# Side-chain chemistry at a nanobody interface with Lysobacter CutA

This site on CutA, the periplasmic divalent cation tolerance protein of Lysobacter, mixes nonpolar helix faces and aromatic strand residues with acidic side chains and exposed loop backbone. A binder has to cover the greasy surfaces without stripping water from polar groups that it cannot pair. Every structure and binding effect described here is computed by a predictive model, and none is measured.

Target sequence: MSAHYTCGDAPTDPAPLPRLIFSTCPDEAMADAIALALVEEGLAACVSRWPGVRSTYRWQGRVEHATEVQLMIKTQPDRVGAVLERIQALHPYELPEALVVEVRDGLDPYLHWIAEQTRER

Starting nanobody: EVQLVESGGGLVKPGGSLRLSCAASGFTLSDYNMFWFRQAPGKEREFVSAILSDGGTVYADSVKGRFTISRDNAKNSLYLQMNSLRAEDTAVYYCVTYEKNLLTATSYWGQGTLVTVSS

Computed backbone of the complex, before any changes:
Amino acid sequence: MSAHYTCGDAPTDPAPLPRLIFSTCPDEAMADAIALALVEEGLAACVSRWPGVRSTYRWQGRVEHATEVQLMIKTQPDRVGAVLERIQALHPYELPEALVVEVRDGLDPYLHWIAEQTRER
Amino acid sequence: EVQLVESGGGLVKPGGSLRLSCAASGFTLSDYNMFWFRQAPGKEREFVSAILSDGGTVYADSVKGRFTISRDNAKNSLYLQMNSLRAEDTAVYYCVTYEKNLLTATSYWGQGTLVTVSS
């Protein structure tokens, strides 16, 4: 990791590396609700989503299938707990997918943008 | 039996107001997250507003500041106060809740109430 500009600047902190959080929803309407809540509350900088996810899983000895909408939530490490709590509050499953993935590197201006959008207000 | 019955839709001029109601039966409304969704002709259903079981509210950007979601626990009813209505608010409005299962959910939808915003 390196600062992308040091001459003539006084960078205070490098942007922390963000987290991606993956969650699936039963439909687009629920995906909208969760995405809007997270962004409006400053818990996520962006929520990307795509429909048409076919999930196959085993439950109670049976293989089951579902069609879902995937969310990918871009946030900061210090917001992860709040994001997980908000998903739990809104999500219609008792055990929603909520997987956290570390980001190893990224485009510096984009990393700074994520940090700015998730700064406490 | 879970039932959701919307009412209060109608024809209104731009800038006008309407109040939608949703009477719930078969469950205690305040124990669940409650939603208003809408569907305009030829478009996909979209989120409008939610009130969570703890009382927190969420609004779509397109309606924030104009619509207010509320509930009356004594009447087991959900409301949507719609002010400053615009042509793009024309849609069928649905009262919705979800019954949680471990890895899935059962959605319950009302029949819908039509809101038409037209000169």

Numbering is sequential along each chain and follows no antibody scheme. Initially, the nanobody's CDR3 loop lies along target residues His91 to Leu95 and reaches target Tyr57 and Trp59, while CDR1, CDR2 and the framework meet the helices. All replacements are in the nanobody, and each candidate is compared with the parent sequence, the best design up to that point.

## The helix faces and the aromatic patch

Candidate 1 carries Phe35His, Leu102Tyr, Leu103Glu and Ala105Val. In the parent sequence, Phe35 rests on target Met30, both leucines cover target Trp59 and Leu95, and Ala105 meets target Pro92 and Tyr93. The modelled interaction gets much weaker, and no reliable pose emerges. A carboxylate on a nonpolar patch is a plausible cost, although no replacement is isolated.

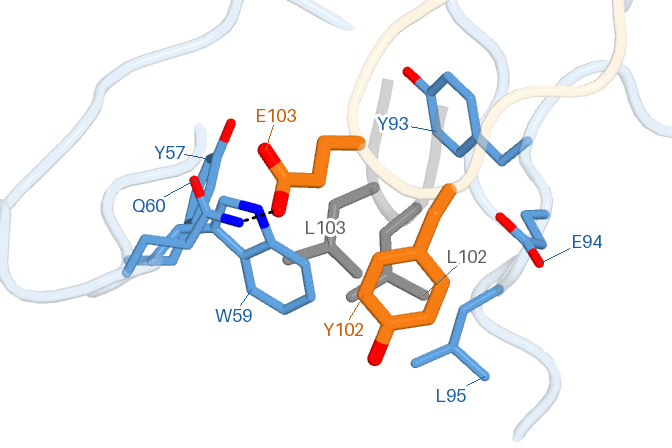
Leu102Tyr and Leu103Glu near target Tyr57, Trp59 and Leu95, with old side chains gray, new ones orange and target residues blue. The close-ups each come from a single predicted structure, whose polar contacts are dashed; the text counts only contacts that most of the models share.

Candidate 2 pairs Asn33Met with Tyr98Gln. Asn33 hydrogen-bonds to the backbone of target Ala89, while Tyr98 bonds to target Asp27 and lies against Met30 and Pro92. The pair scores far below the parent sequence and cannot be placed with confidence. Methionine lacks the amide donor and glutamine lacks the ring, so either loss could matter.

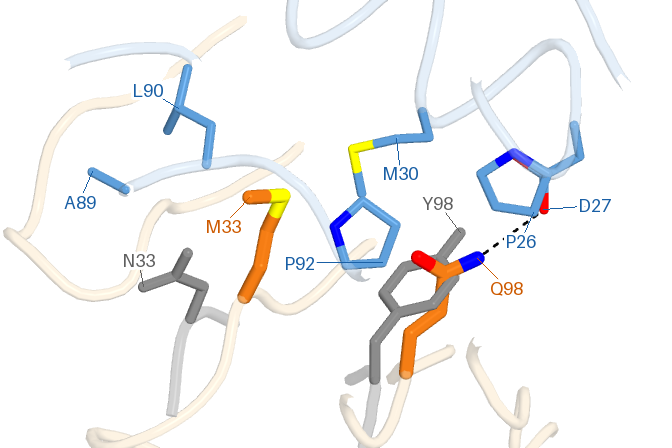
Tyr98Gln and Asn33Met with target Asp27, Met30, Ala89 and Pro92.

In candidate 3, Phe35Thr and Tyr98Gln replace the rings on target Met30, while Leu102Phe and Leu103Asp replace the leucines on target Trp59 and Leu95. The set is predicted to be very harmful. Its pose is uncertain, but reduced nonpolar cover in both regions is a likely cause.

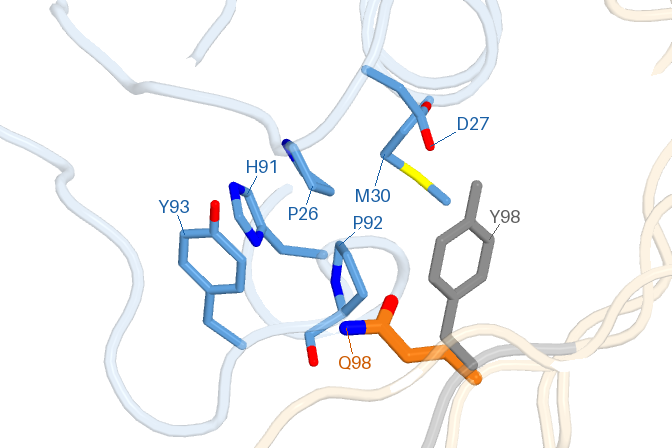
Tyr98Gln, superimposed on the parent's pose, beside target Asp27, Met30 and Pro92.

Candidate 4 combines Phe35Thr, Leu102Gln and Leu103Val, at those same contacts, with Leu52Ile, where leucine leans on target Leu90. It scores far below the parent sequence, with no dependable placement. Smaller side chains at 35 and 103 may leave gaps.

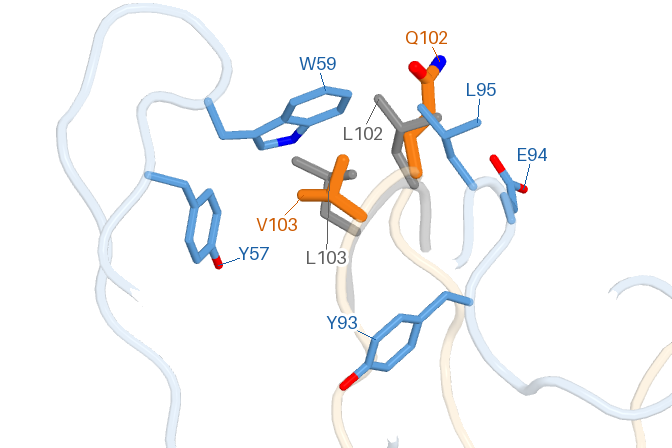
Leu102Gln and Leu103Val near target Tyr57, Trp59 and Leu95.

Candidate 5 has Tyr98Phe, which removes the hydroxyl near target Asp27, and Leu103Val, which shortens the side chain on target Tyr57, Trp59 and Leu95. The modelled interaction weakens sharply and the pose is unresolved. A lost hydrogen bond to Asp27 could explain this, though the valine may contribute.

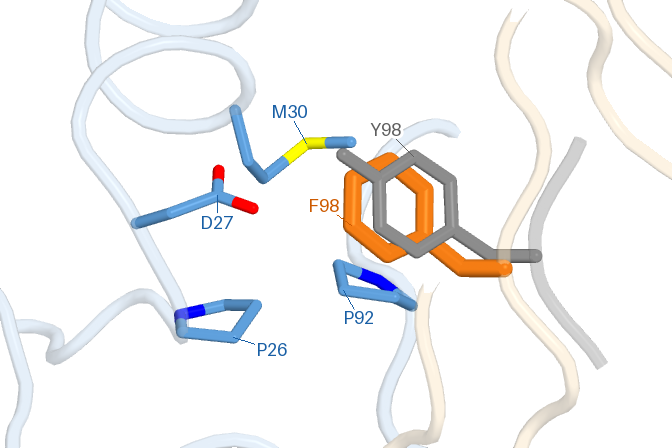
Tyr98Phe beside target Asp27, Met30 and Pro92.

## The target loop from His91 to Leu95

Candidate 6 contains Leu52Asn, Asn101Gln, Leu102Tyr and Thr104Ile. Leu52 covers target Leu90, residues 101 and 102 pair their backbones with target Glu94, and Thr104 only grazes the target. It scores below the parent sequence and has no trustworthy pose. A polar amide facing Leu90 is one possible liability.

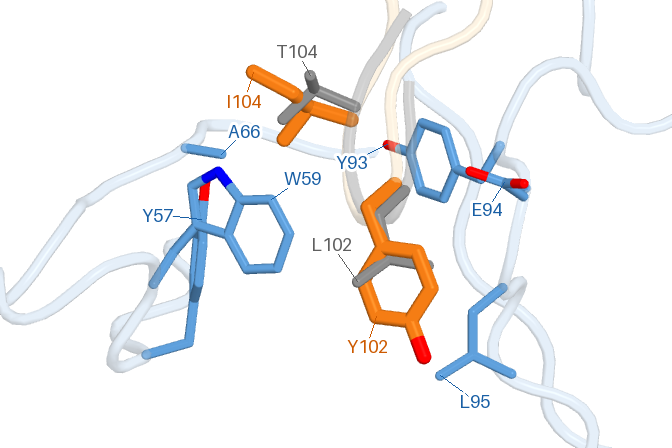
Leu102Tyr and Thr104Ile with target Tyr57, Trp59 and Tyr93.

Candidate 7 makes Leu52Phe, Asn101Asp, Leu102Asp and Leu103Val, at residues that touch target Leu90, Glu94 and the Trp59 patch. The combination is predicted to be about neutral, and the parent sequence stays. Phe52 reaches target Ala37 as well as Leu90, Val103 keeps the leucine's partners, and nanobody Asp54 gains a salt bridge to target Arg86. A close approach between nanobody Asp61 and target Glu40 also disappears. Asp101 loses its backbone bond, whereas Asp102 keeps its backbone pairing but gives up packing against Leu95. Gains and losses may cancel.

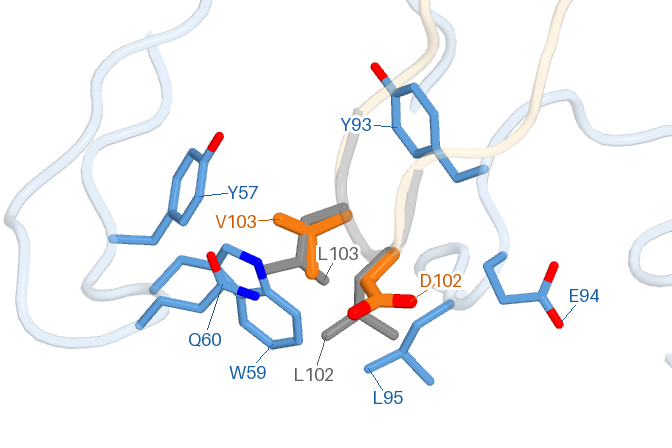
Leu102Asp and Leu103Val near target Trp59, Glu94 and Leu95.

Candidate 8 introduces Asn33His and Lys100Glu. Asn33 bonds to target Ala89, and Lys100 bonds to the backbone of target His91 while lying along Pro92 and Glu94. The modelled interaction gets weaker, leaving the geometry in doubt. A glutamate side chain cannot donate a hydrogen bond and may repel Glu94, although histidine could also fit poorly.

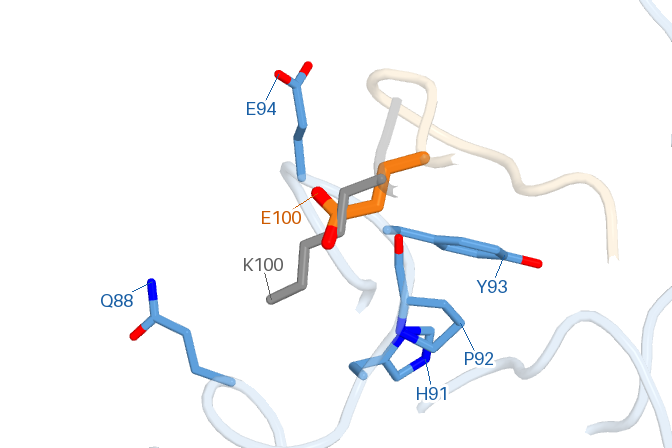
Lys100Glu beside target His91, Pro92 and Glu94.

Candidate 9 carries Leu102Lys and Leu103Phe. Both leucines contact target Trp59 and Leu95, and Leu103 also meets target Tyr57. It scores above the parent sequence and takes its place. The new residues keep the same partners, including the backbone bonds at 102, and nanobody Asp61 now rests against target Glu40. Phenylalanine may fill the aromatic patch better, while lysine offers a nonpolar stem and a charge suited to the acidic surroundings. Their contributions cannot be separated.

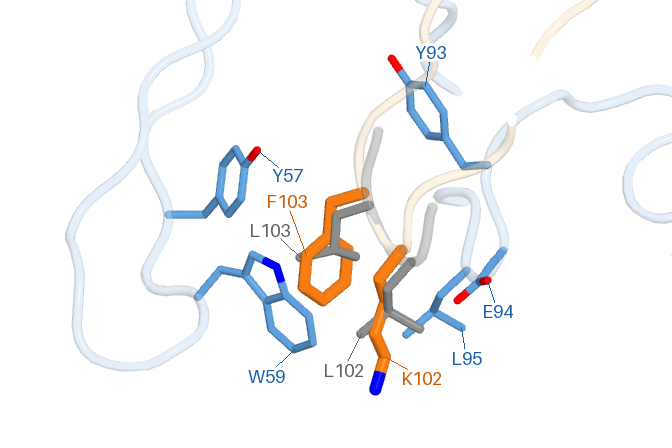
Leu102Lys and Leu103Phe with target Tyr57, Trp59, Glu94 and Leu95.

Candidate 10 adds Tyr32Leu, Ser53Gly, Asp54Thr and Asn101Gly. Of the old residues, only Asn101 has a persistent target contact, its backbone bond to Glu94. The modelled interaction gets stronger, and all four replacements pass into the parent sequence. Gly101 keeps that bond and the others still make no lasting contact, so the contacts do not explain the gain. Glycine may let the loops settle with less strain.

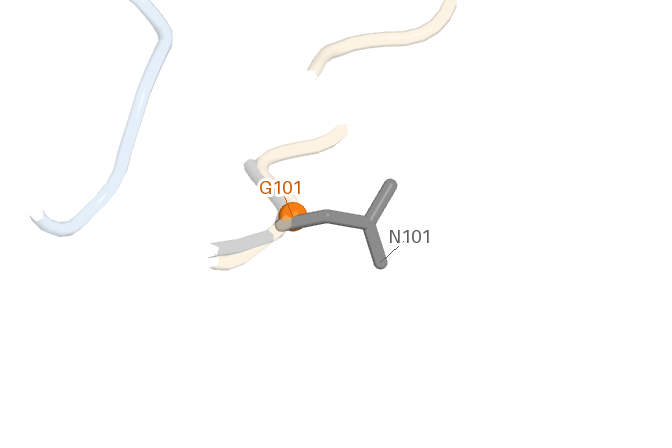
Asn101Gly, with no target residue near enough to be drawn.

## The flank around target Asp27 and Tyr93

Candidate 11 pairs Thr104Lys with Ser107Arg. Thr104 brushes target Tyr57, Pro92 and Tyr93, and Ser107 lightly touches target Asp27. The pair is predicted to be very harmful. Arg107 forms a salt bridge with Asp27, but Lys104 makes only glancing contacts and nanobody Trp109 loses its packing against target Ala29. The new ion pair may not repay the disturbance around it.

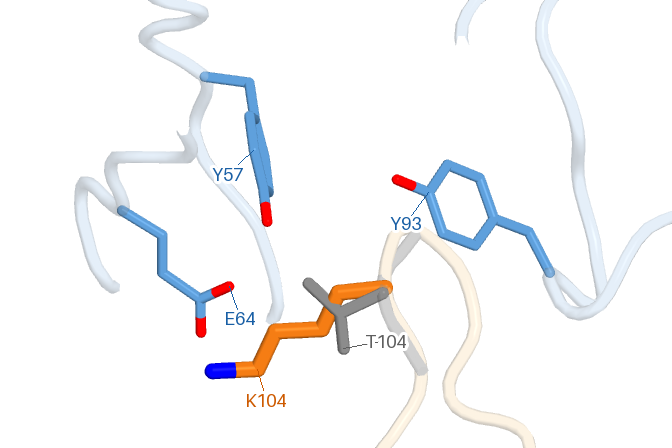
Thr104Lys near target Tyr57, Glu64 and Tyr93.

In candidate 12, Ser107Arg beside target Asp27 accompanies Gly56Ala, at a residue with no stable target contact. It scores far below the parent sequence. The salt bridge forms again, while nanobody Tyr98 and Trp109 lose packing against target Asp27 and Ala29, respectively. The repeated pattern suggests that arginine crowds its neighbours, though it is never tested alone.

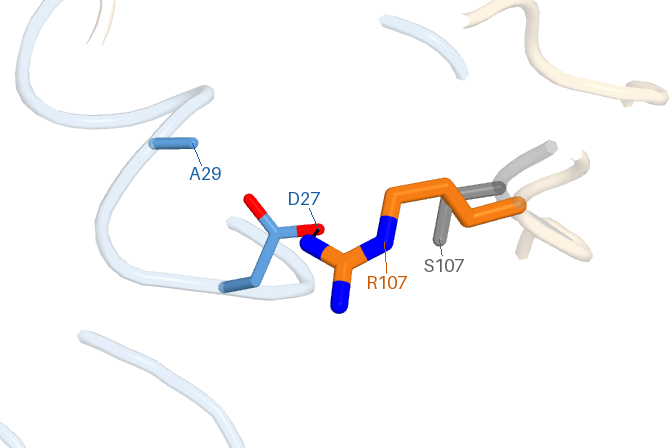
Ser107Arg with target Asp27 and Ala29.

Candidate 13 makes Gly55Val and Ala105Ser. Gly55 has no regular partner, whereas Ala105 sits against target Pro92 and Tyr93. The modelled interaction becomes much weaker. Ser105 keeps both partners and Val55 gains none, so the contacts offer no explanation. A partly buried hydroxyl or a strained CDR2 turn is possible.

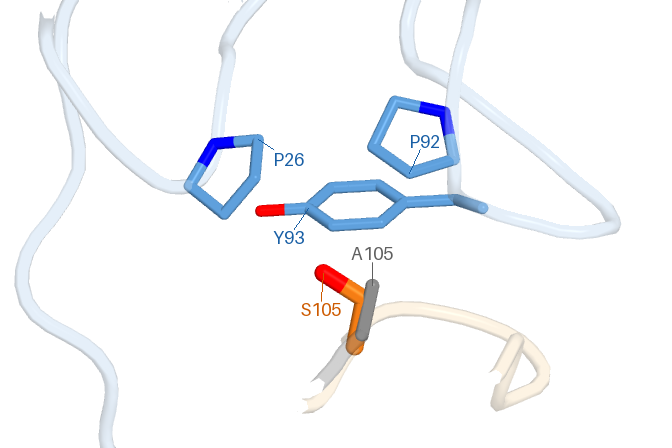
Ala105Ser beside target Pro26, Pro92 and Tyr93.

Candidate 14 combines Thr104Lys and Ala105Ser, replacing a loose and a close neighbour of target Pro92 and Tyr93. It scores below the parent sequence. Lys104 lies against target Tyr57 and Tyr93 and forms a salt bridge with target Glu68, while Ser105 retains only Pro92. Nanobody Lys100 and Lys102 lose packing against target Pro92 and Trp59, respectively, and Gly101 loses its bond to target Glu94. The new bridge may pull CDR3 out of position.

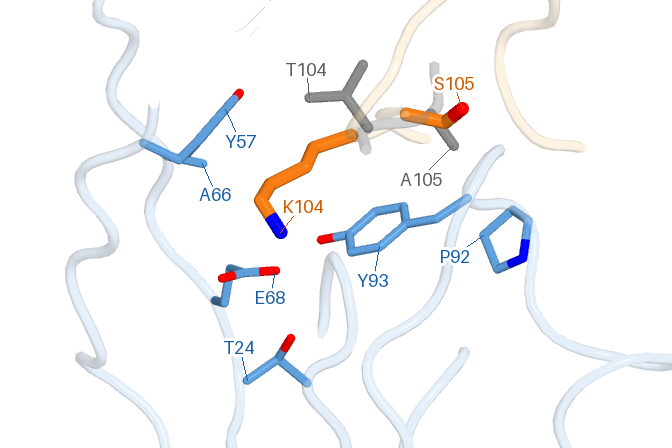
Thr104Lys and Ala105Ser with target Tyr57, Glu68, Pro92 and Tyr93.

## Contacts at target Met30, Ala89 and Trp59

Candidate 15 carries Phe35Tyr, Tyr98Val, Lys102Met and Thr104Gly. The two original rings share target Met30, Lys102 lies along target Trp59, Glu94 and Leu95, and Thr104 is marginal. The set is predicted to be very harmful and yields no credible pose. Valine's inability to reproduce the reach and hydroxyl of Tyr98 is a likely contributor.

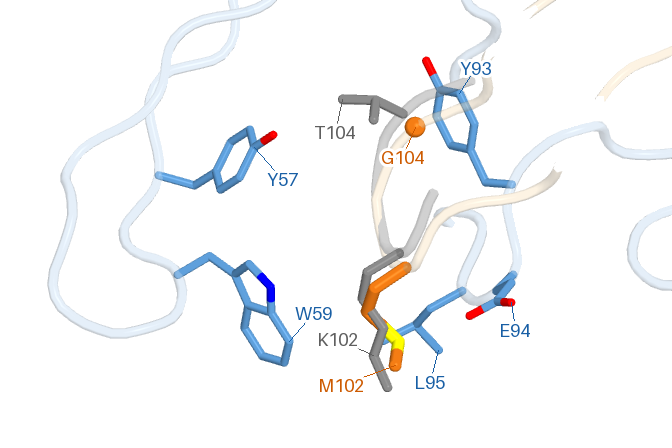
Lys102Met and Thr104Gly near target Tyr57, Trp59 and Glu94.

Candidate 16 changes three of those positions through Tyr98Met, Lys102Gln and Thr104Trp, and adds Thr57Ser where threonine skims target Arg86. It scores far below the parent sequence, and its placement is unreliable. Every candidate lacking Tyr98 suffers a large predicted loss, which implicates that residue, although other replacements are always present.

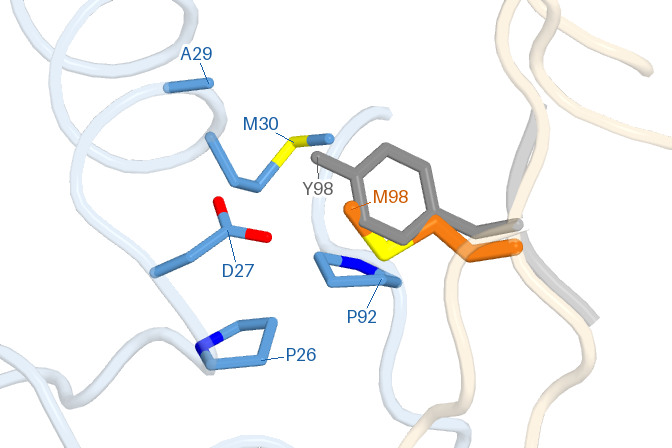
Tyr98Met beside target Asp27, Met30 and Pro92.

Candidate 17 joins Asn33Ser and Thr104Ser to the reversions Gly53Ser and Lys102Leu. Asn33 bonds to target Ala89 and Lys102 to target Glu94 and Leu95, while the other two make little or no contact. The modelled interaction gets much weaker. Ser33 loses the Ala89 bond, Leu102 loses its packing and bond with Glu94, and contacts at 53 and 104 are unchanged. Either missing bond could contribute.

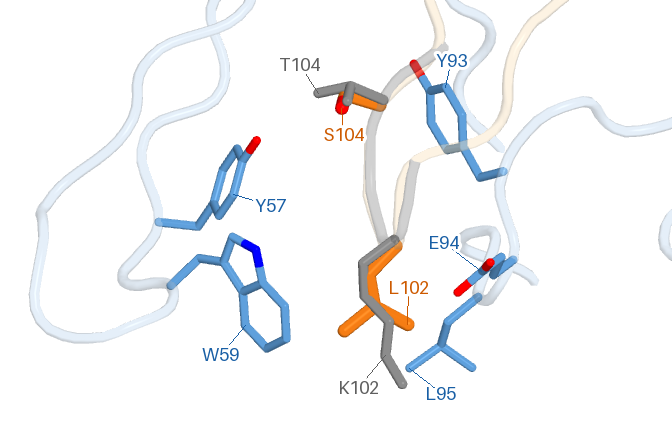
Lys102Leu and Thr104Ser with target Trp59, Tyr93, Glu94 and Leu95.

Candidate 18 pairs Asn33Ser, at the bond to target Ala89, with Gly56Ala, at a glycine without a lasting partner. It scores far below the parent sequence. Ser33 again only grazes Ala89, and nanobody Phe47 loses a backbone hydrogen bond to target Asp32. Serine is probably too short to stand in for asparagine, but Gly56Ala also appears in candidate 12 and may carry its own cost.

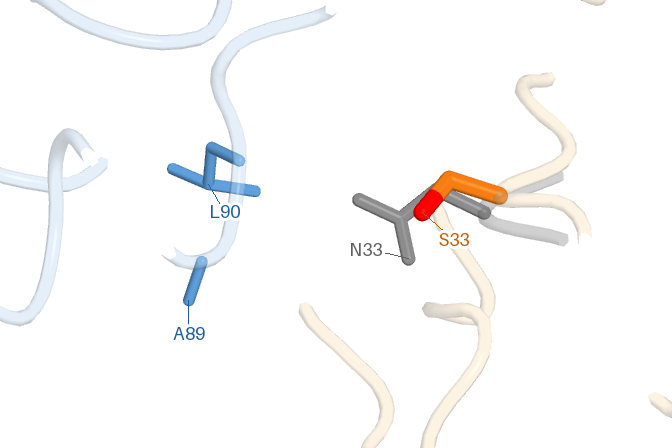
Asn33Ser near target Ala89 and Leu90.

Candidate 19 makes Thr57Val and Phe103Arg. Thr57 just reaches target Arg86, and Phe103 covers target Tyr57, Trp59 and Leu95. The pair is predicted to be harmful. Arg103 keeps only Tyr57, nanobody Lys102 loses packing against Leu95, and Val57 has no persistent contact. A charged group probably suits this patch less well than a nonpolar ring.

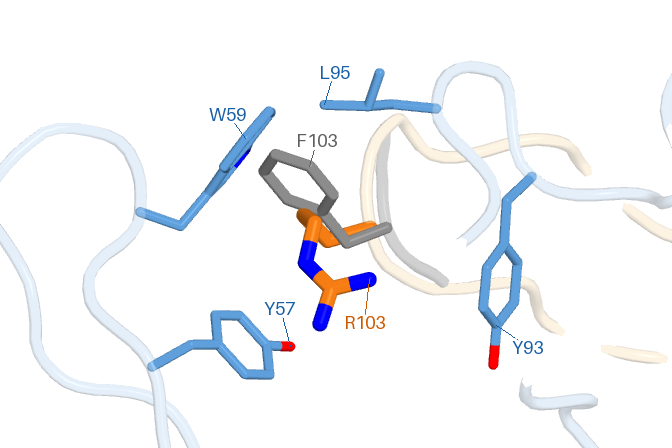
Phe103Arg with target Tyr57, Trp59 and Leu95.

## The whole interface

The best design is candidate 10, which carries Tyr32Leu, Ser53Gly, Asp54Thr, Asn101Gly, Leu102Lys and Leu103Phe. It scores far above the starting nanobody, and its interface is predicted with moderate confidence.

Final nanobody: EVQLVESGGGLVKPGGSLRLSCAASGFTLSDLNMFWFRQAPGKEREFVSAILGTGGTVYADSVKGRFTISRDNAKNSLYLQMNSLRAEDTAVYYCVTYEKGKFTATSYWGQGTLVTVSS

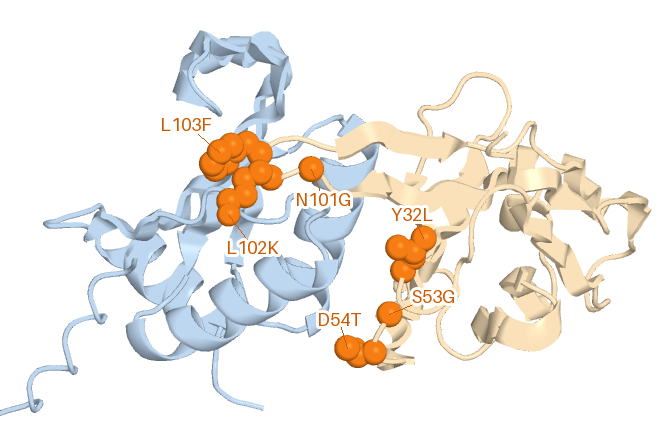
The final complex, with the target pale blue, the nanobody pale orange and side chains that differ from the start as orange spheres.

Because replacements always come in groups, preferences at single positions are inferences. The predictions favor a CDR3 whose backbone at 101 and 102 pairs with target Glu94 and Leu95, followed by a nonpolar residue at 103 over target Tyr57, Trp59 and Leu95. Glycine, lysine and phenylalanine are the best combination seen there. They also favor keeping the hydrogen bonds from nanobody Asn33, Tyr98 and Lys100 to target Ala89, Asp27 and His91, respectively, and a small nonpolar residue at 105. Nanobody Phe35, Phe37, Phe47, Leu52 and Trp109 supply hydrophobic cover for the helices, although only 35 and 52 are varied.

The predictions disfavor designs that put a charge at 103, replace Tyr98 or Asn33, or add long basic side chains at 104 or 107, where new salt bridges come with the loss of existing packing. Gly55 and Gly56 also appear best left in place, despite making no steady contact with the target.